Scientist: How does the starting nanobody sit on its target, the BAG domain of Arabidopsis thaliana BAG family molecular chaperone regulator 7?

Target: DLAIAKTKLKELRASFHNFSYRRLIARDGEERQKFSEKIIVLLLTVDAIEGVDVMVRGAKRSMVDELEAMLDVVDPQP

Starting binder: QLQLVESGGGLVQAGGSMRLSCAASGTSSYDAIGWHRQAPGKQRELVAKIYRGYTLYDDSVKGRFTISRDNTKNTVYLQMNSLKVEDTAVYYCAAKPRLGDDVDYWGQGTQVTVSS

Co-folded model of the target and the binder:
Amino acid sequence: DLAIAKTKLKELRASFHNFSYRRLIARDGEERQKFSEKIIVLLLTVDAIEGVDVMVRGAKRSMVDELEAMLDVVDPQP
Amino acid sequence: QLQLVESGGGLVQAGGSMRLSCAASGTSSYDAIGWHRQAPGKQRELVAKIYRGYTLYDDSVKGRFTISRDNTKNTVYLQMNSLKVEDTAVYYCAAKPRLGDDVDYWGQGTQVTVSS
């Protein structure tokens, strides 16, 4: 579960830092919404991962923070 | 502290509709809020959730259930249409103050029974 989530995050991170893709989502609201939805689905998936051990909690916090940071850029809250 | 109170459950015939309400009160804010359900002998499962205005649904209810939020009343709704016997469960409202943390607030639940 955590490993799968990390792989999905890596894919979203690569897209987020791709210049051509960033220009696409800046001008195409439908594509921007699809990307935001992918971020949110992963956010909620990561949040649901159970684990009491410190390493799992740390990984969850790190992934949530990164995903929220990307979301703040592509779909900023008022 | 955040308190959640569910209402609206009851008995309904298959194919029918029902709307559940979850009133949130207290001093705490939350990042996400939604509905879970637990059928007898089964694990509690996510039904629908709202985060930053986005909605997520379990595949088994997609197209039939709609989650919505009225910020003026601090209330979240679950509109359930085309109900099936398999939707029978206790439905719980749950709020997450901060994604990534281990803290959730839960309501006491409301029974939904779908008869054939």

Colleague: The structures and binding effects here are all inferred by computation, not observed. With each chain numbered sequentially, the binder's Lys49, Tyr51, Tyr54 and Leu56 in CDR2 and Leu99 in CDR3 cover a hydrophobic helical patch, target Ile40, Leu43 and Leu44. Around it, binder Arg52, Lys96 and Asp101 form salt bridges with target Asp72, Asp47 and Arg61, respectively.

Scientist: How would R52H+L56I+K96R change the interaction with the target?

Colleague: It is predicted to weaken it. His52 trades the salt bridge with target Asp72 for hydrogen bonds to target Asp75 and Gln77, while Ile56 and Arg96 keep their predecessors' partners. Binder Tyr51 and Tyr54 also lose hydrogen bonds. No single replacement can be blamed.

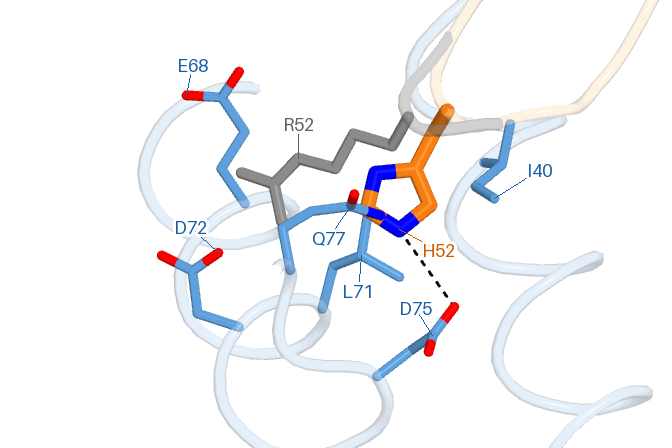
R52H, with the old side chain gray, the new one orange, and target residues including Asp72, Asp75 and Gln77 blue. Throughout, dashed lines are the polar contacts of just the one model drawn; the discussion ignores those that don't recur across predictions.

Scientist: Is Y54E+L99I harmful or helpful to the complex?

Colleague: Helpful, by prediction, and this mutant becomes the running best. Glu54 gives up a hydrogen bond to target Asp75 but reaches target Val41, despite sitting near the target's like-charged Glu37. Ile99 stays against target Leu43 and Leu44, and binder Lys49 gains a salt bridge to target Asp47. Either replacement could be responsible.

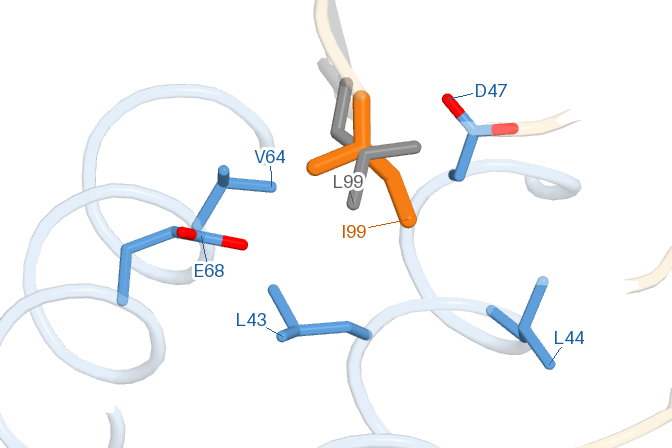
L99I beside target Leu43, Leu44 and Asp47.

Scientist: Does A32V+E54G+T55A weaken binding?

Colleague: Probably, the predictions suggest. Val32 in CDR1 meets target Leu44, but Gly54 and Ala55 only graze the helix, and binder Tyr51 and Arg52 come away from target Ile40. Removing the side chain at 54 may leave CDR2 less well seated.

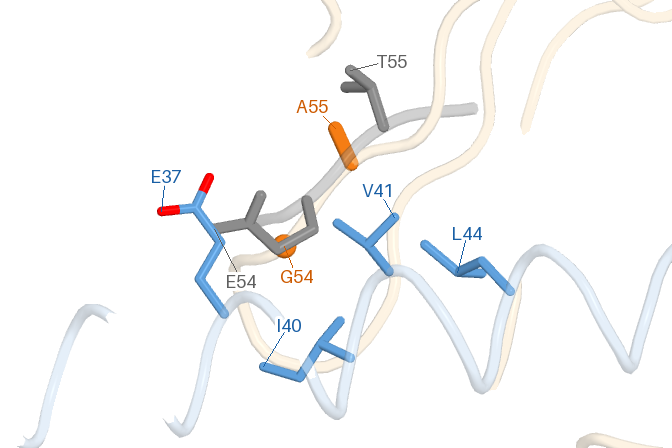
E54G and T55A with target Glu37, Ile40, Val41 and Leu44.

Scientist: So if I introduce S28G+D31E+Y51F, does binding go down?

Colleague: Yes, predicted binding drops. Phe51 still covers the hydrophobic patch but lacks the hydroxyl that bonds to target Glu68, and the longer Glu31 brings negative charge near that same residue. Position 28 makes no lasting contact either way.

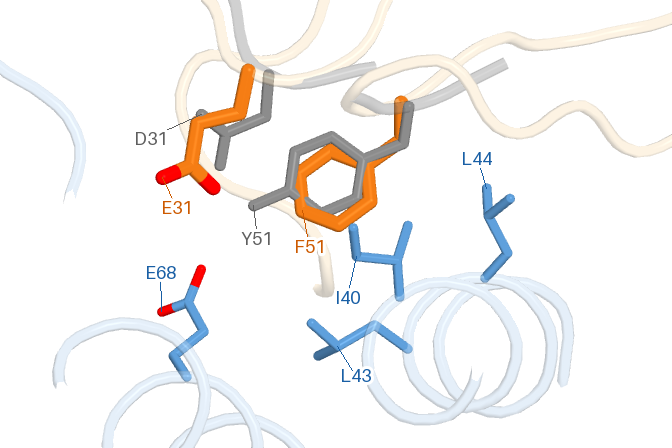
Y51F and D31E with target Ile40, Leu43, Leu44 and Glu68.

Scientist: Rank D31E+Y51F+P97I against the running best: which binds more strongly?

Colleague: Neither; they look equivalent as modelled. The hydrogen bond to target Glu68 again goes, with Glu31 nearby. Ile97, like the proline, has no stable target partner, but binder Lys49 gains a hydrogen bond to the backbone of target Leu44, which may compensate.

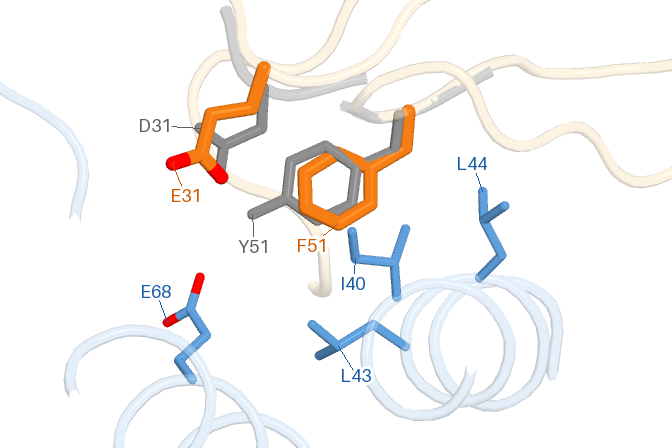
Y51F and D31E near target Leu43, Leu44 and Glu68.

Scientist: Is L56Q+K96N an upgrade over the running best?

Colleague: No, it's predicted to be a sideways move. Gln56 lies against target Leu44 as leucine does, and Asn96 replaces the salt bridge to target Asp47 with a hydrogen bond. Keeping both partners may be enough.

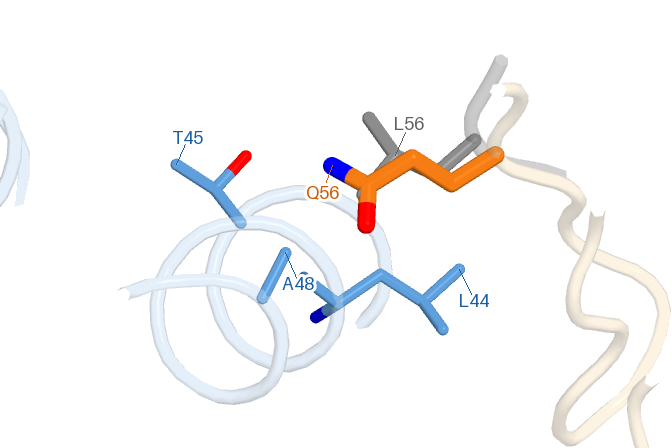
L56Q beside target Leu44, Thr45 and Ala48.

Scientist: How would K49L change the interaction?

Colleague: It would greatly weaken it, by prediction. Leu49 still touches target Leu44 but cannot form lysine's salt bridge with target Asp47. The binder shifts, and its Tyr51 leaves target Leu44, suggesting that the charge pair holds CDR2 in register.

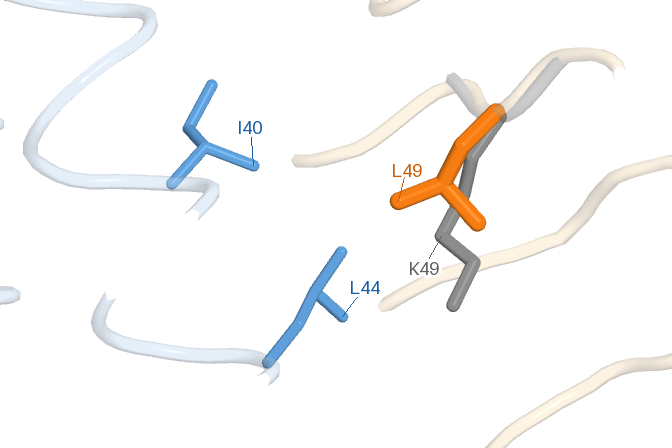
K49L with target Ile40 and Leu44, the old binder laid onto the new pose.

Scientist: Would L56Y+I99R+D101R help or harm the complex?

Colleague: The predicted harm is large. Tyr56 stays on target Leu44, but Arg99 abandons the hydrophobic patch for target Asp72, Arg101 finds no steady partner, and the binder moves. Added positive charge may displace CDR3, though these replacements aren't separated.

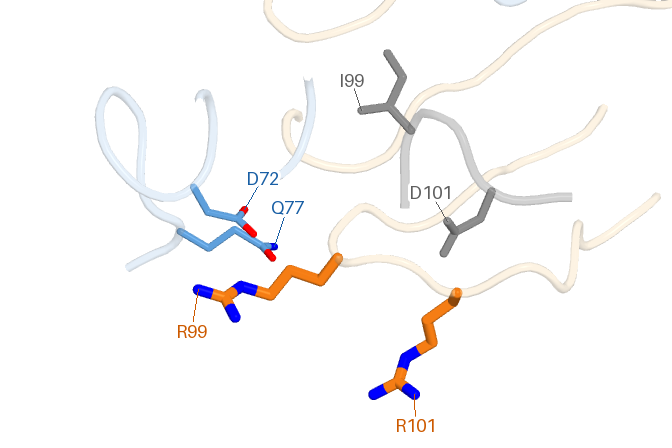
I99R and D101R with target Asp72 and Gln77, the old binder overlaid on the new pose.

Scientist: Does I99V weaken binding?

Colleague: Yes, it's expected to. Valine, a carbon smaller, touches target Val64 but loses target Leu44, and binder Tyr51 slips off target Leu43. It seems to fill this hydrophobic space less completely.

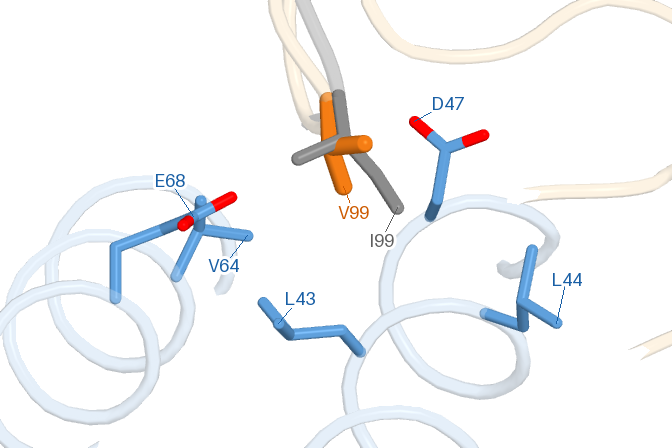
I99V among target Leu43, Leu44, Asp47 and Val64.

Scientist: And if I introduce I99M, does binding go down?

Colleague: Yes, slightly, in the prediction. Methionine keeps isoleucine's partners and adds a backbone hydrogen bond to target Arg61, but binder Tyr51 loses target Ile40 and Leu43. The longer, flexible chain may disturb the packing next door.

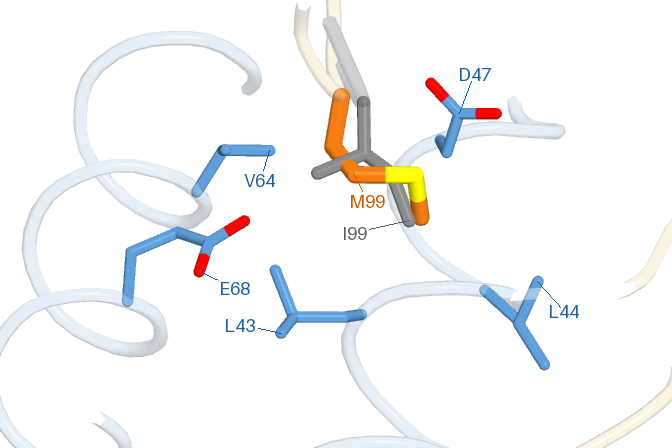
I99M among target Leu43, Leu44 and Asp47.

Scientist: Which binds more strongly, E54H or the running best?

Colleague: The running best, as computed. His54 hydrogen-bonds to target Asp75, like the original tyrosine, and leaves target Val41. The bridge from binder Lys49 to target Asp47 also disappears, which may outweigh the relief of charge repulsion.

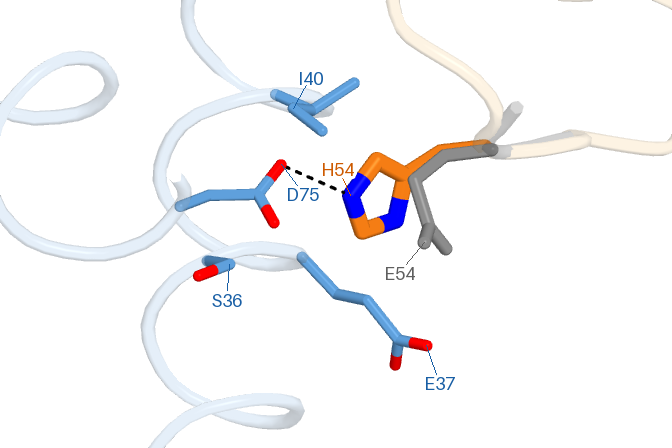
E54H with target Glu37, Ile40 and Asp75, the old binder superimposed on the new pose.

Scientist: Is Y51L+L56Y+G100K an upgrade?

Colleague: No, predicted binding is about level. Leu51 loses target Leu43 and Glu68, while Tyr56 spreads across target Leu44, Thr45 and Ala48. The backbone at binder position 100 switches its hydrogen bond from target Asp47 to Glu68. Gains and losses plausibly cancel.

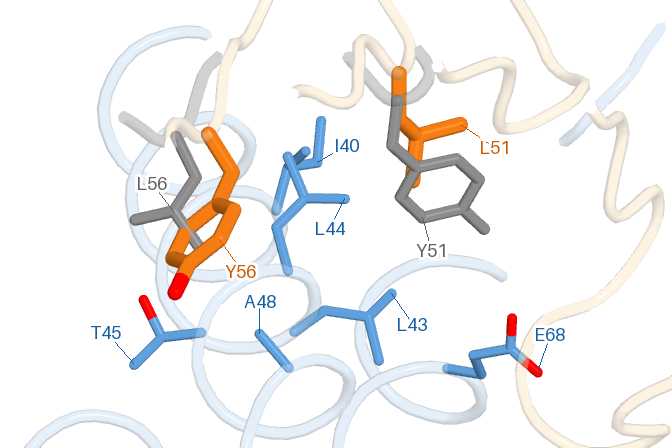
Y51L and L56Y with target Ile40, Leu44, Thr45 and Ala48.

Scientist: What would I99Y do to the interaction?

Colleague: It is predicted to weaken it severely. No reliable bound arrangement emerges, so there are no new contacts to read. Tyrosine may be too bulky for isoleucine's place against target Leu43, Leu44 and Asp47.

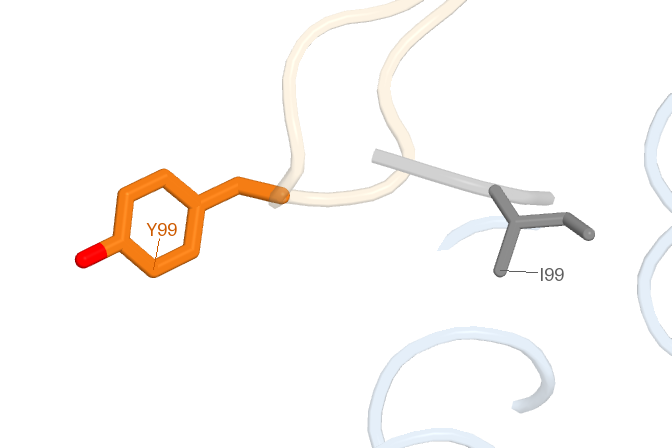
I99Y, the old binder laid onto the new pose, with no target residue near enough to draw.

Scientist: Is S28G+Y51F+P97I harmful or helpful?

Colleague: Helpful, as modelled, and all three join Y54E+L99I in the running best. Phe51 keeps the hydrophobic patch without bonding to target Glu68, Gly28 and Ile97 make no lasting contact, and binder Lys49 bonds to the backbone of target Leu44. Both earlier Phe51 mutants carry D31E, so that replacement may hold them back, but nothing isolates it.

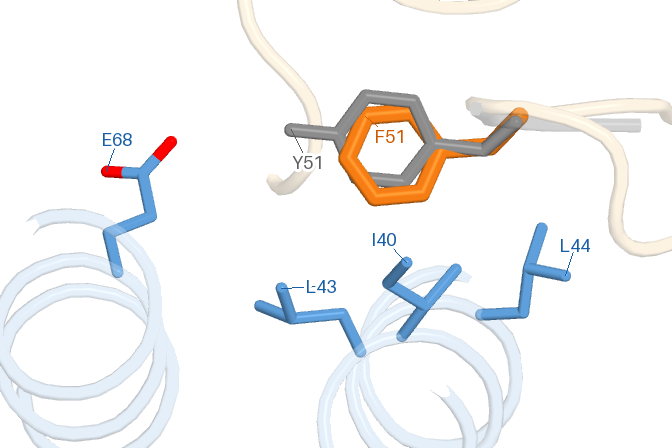
Y51F against target Ile40, Leu43, Leu44 and Glu68.

Scientist: Does A32V alone weaken binding?

Colleague: No, it slightly strengthens predicted binding and is carried forward. Alanine has no steady partner here, while Val32 just brushes target Asp47, and binder Ile99 loses target Leu44. The contacts don't explain the gain.

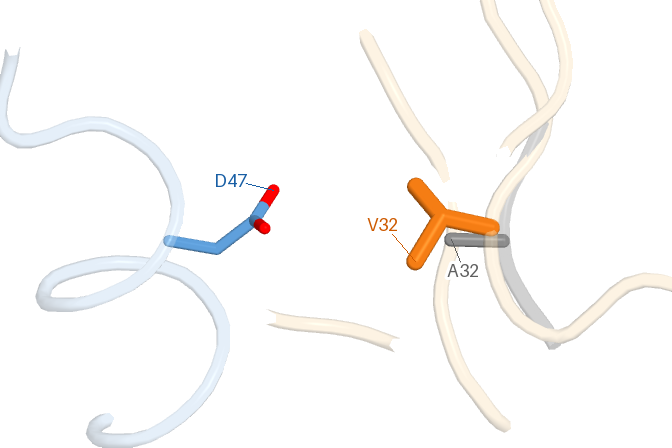
A32V beside target Asp47.

Scientist: If I introduce R52A+I99N+D101K, does binding drop?

Colleague: Yes, steeply, by prediction, and the binder has no trustworthy placement. Ala52 removes the side chain that now bridges to target Asp75, Asn99 puts a polar group where isoleucine meets target Leu43, and Lys101 reverses the charge paired with target Arg61. Any of these could contribute.

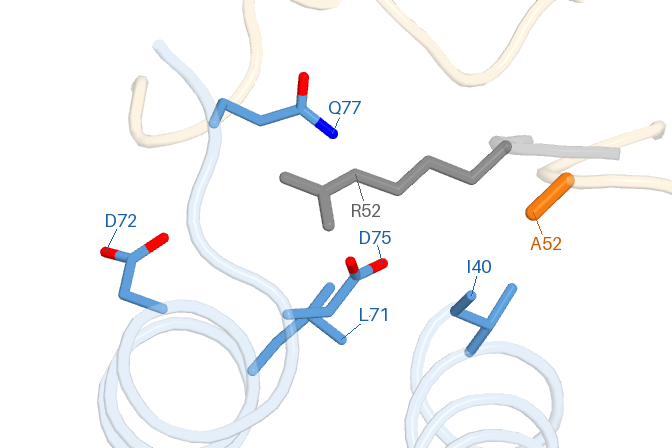
R52A with target Ile40, Leu71, Asp75 and Gln77.

Scientist: How does F51D rank against the running best?

Colleague: The running best is predicted to bind far more strongly. Asp51 still touches target Ile40 and Leu44 but loses target Leu43, and binder Arg52 lets go of target Leu71, Asp75 and Gln77. Pressing a small, charged group against a hydrophobic surface likely costs hydration as well as packing.

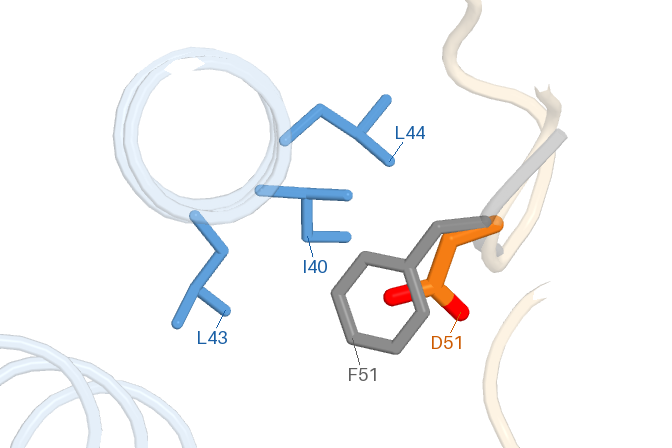
F51D against target Ile40, Leu43 and Leu44.

Scientist: Is K96Y+D101E an upgrade?

Colleague: No, it's a large predicted downgrade. Glu101 preserves the salt bridge to target Arg61, whereas Tyr96 loses target Asp47, and binder Lys49 loses its bond to the target backbone. That points toward position 96, though only by inference.

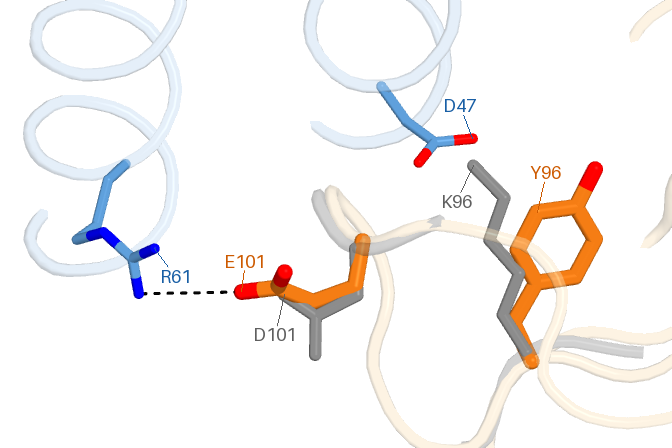
D101E and K96Y with target Asp47 and Arg61.

Scientist: How would E54R change the interaction?

Colleague: It is expected to weaken it. Arg54 turns the like-charge encounter with target Glu37 into a salt bridge, yet it loses target Val41, and binder Lys96 ends up near the target's positive Lys60. Those changes may outweigh an attractive-looking charge pair.

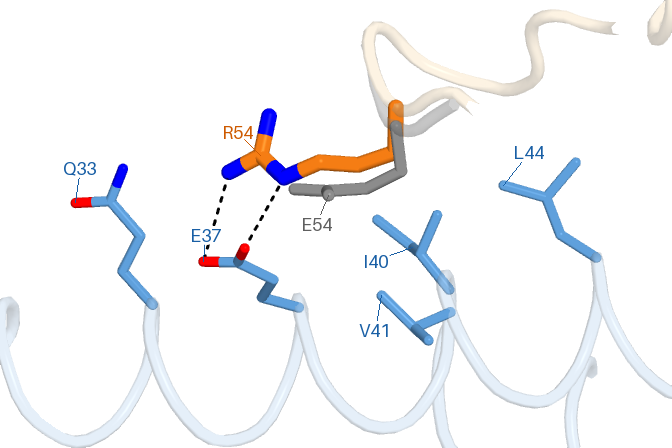
E54R with target Glu37, Ile40 and Val41.

Scientist: Which design is best overall?

Colleague: The one carrying S28G+A32V+Y51F+Y54E+P97I+L99I, which is predicted to bind far better than the start, with a confidently modelled interface.

Final binder: QLQLVESGGGLVQAGGSMRLSCAASGTGSYDVIGWHRQAPGKQRELVAKIFRGETLYDDSVKGRFTISRDNTKNTVYLQMNSLKVEDTAVYYCAAKIRIGDDVDYWGQGTQVTVSS

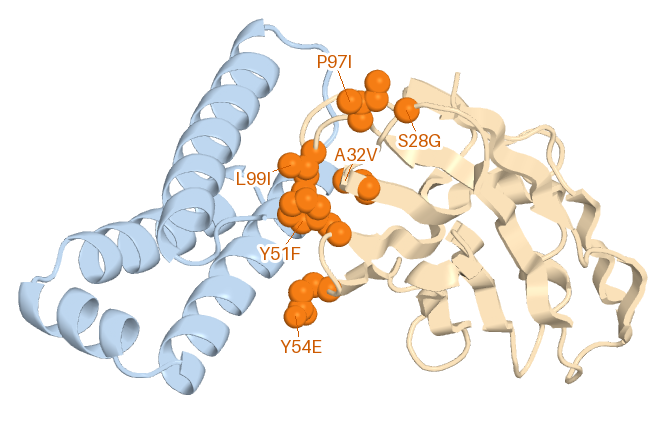
The whole final complex, target pale blue and binder pale orange, with side chains that differ from the start as orange spheres.

Scientist: So what does this target want from a binder?

Colleague: The predictions favor a hydrophobic center ringed by charge pairs. Over target Ile40, Leu43 and Leu44, they favor an aromatic residue at binder position 51 and isoleucine at 99, with 56 more permissive. Target Asp47 is best served by binder Lys49 plus a partner at 96, either lysine or perhaps a neutral hydrogen-bond donor. At the rim, binder Arg52 pairs with target Asp75, and binder Asp101 with target Arg61. Glutamate at binder position 54 does better than histidine or arginine, despite the target's nearby Glu37.

On the binder, the predictions argue against removing the charge at 49, putting aspartate at 51, or making 99 smaller, aromatic or polar. With less certainty, they also disfavor tyrosine at 96 and positive charge at 101.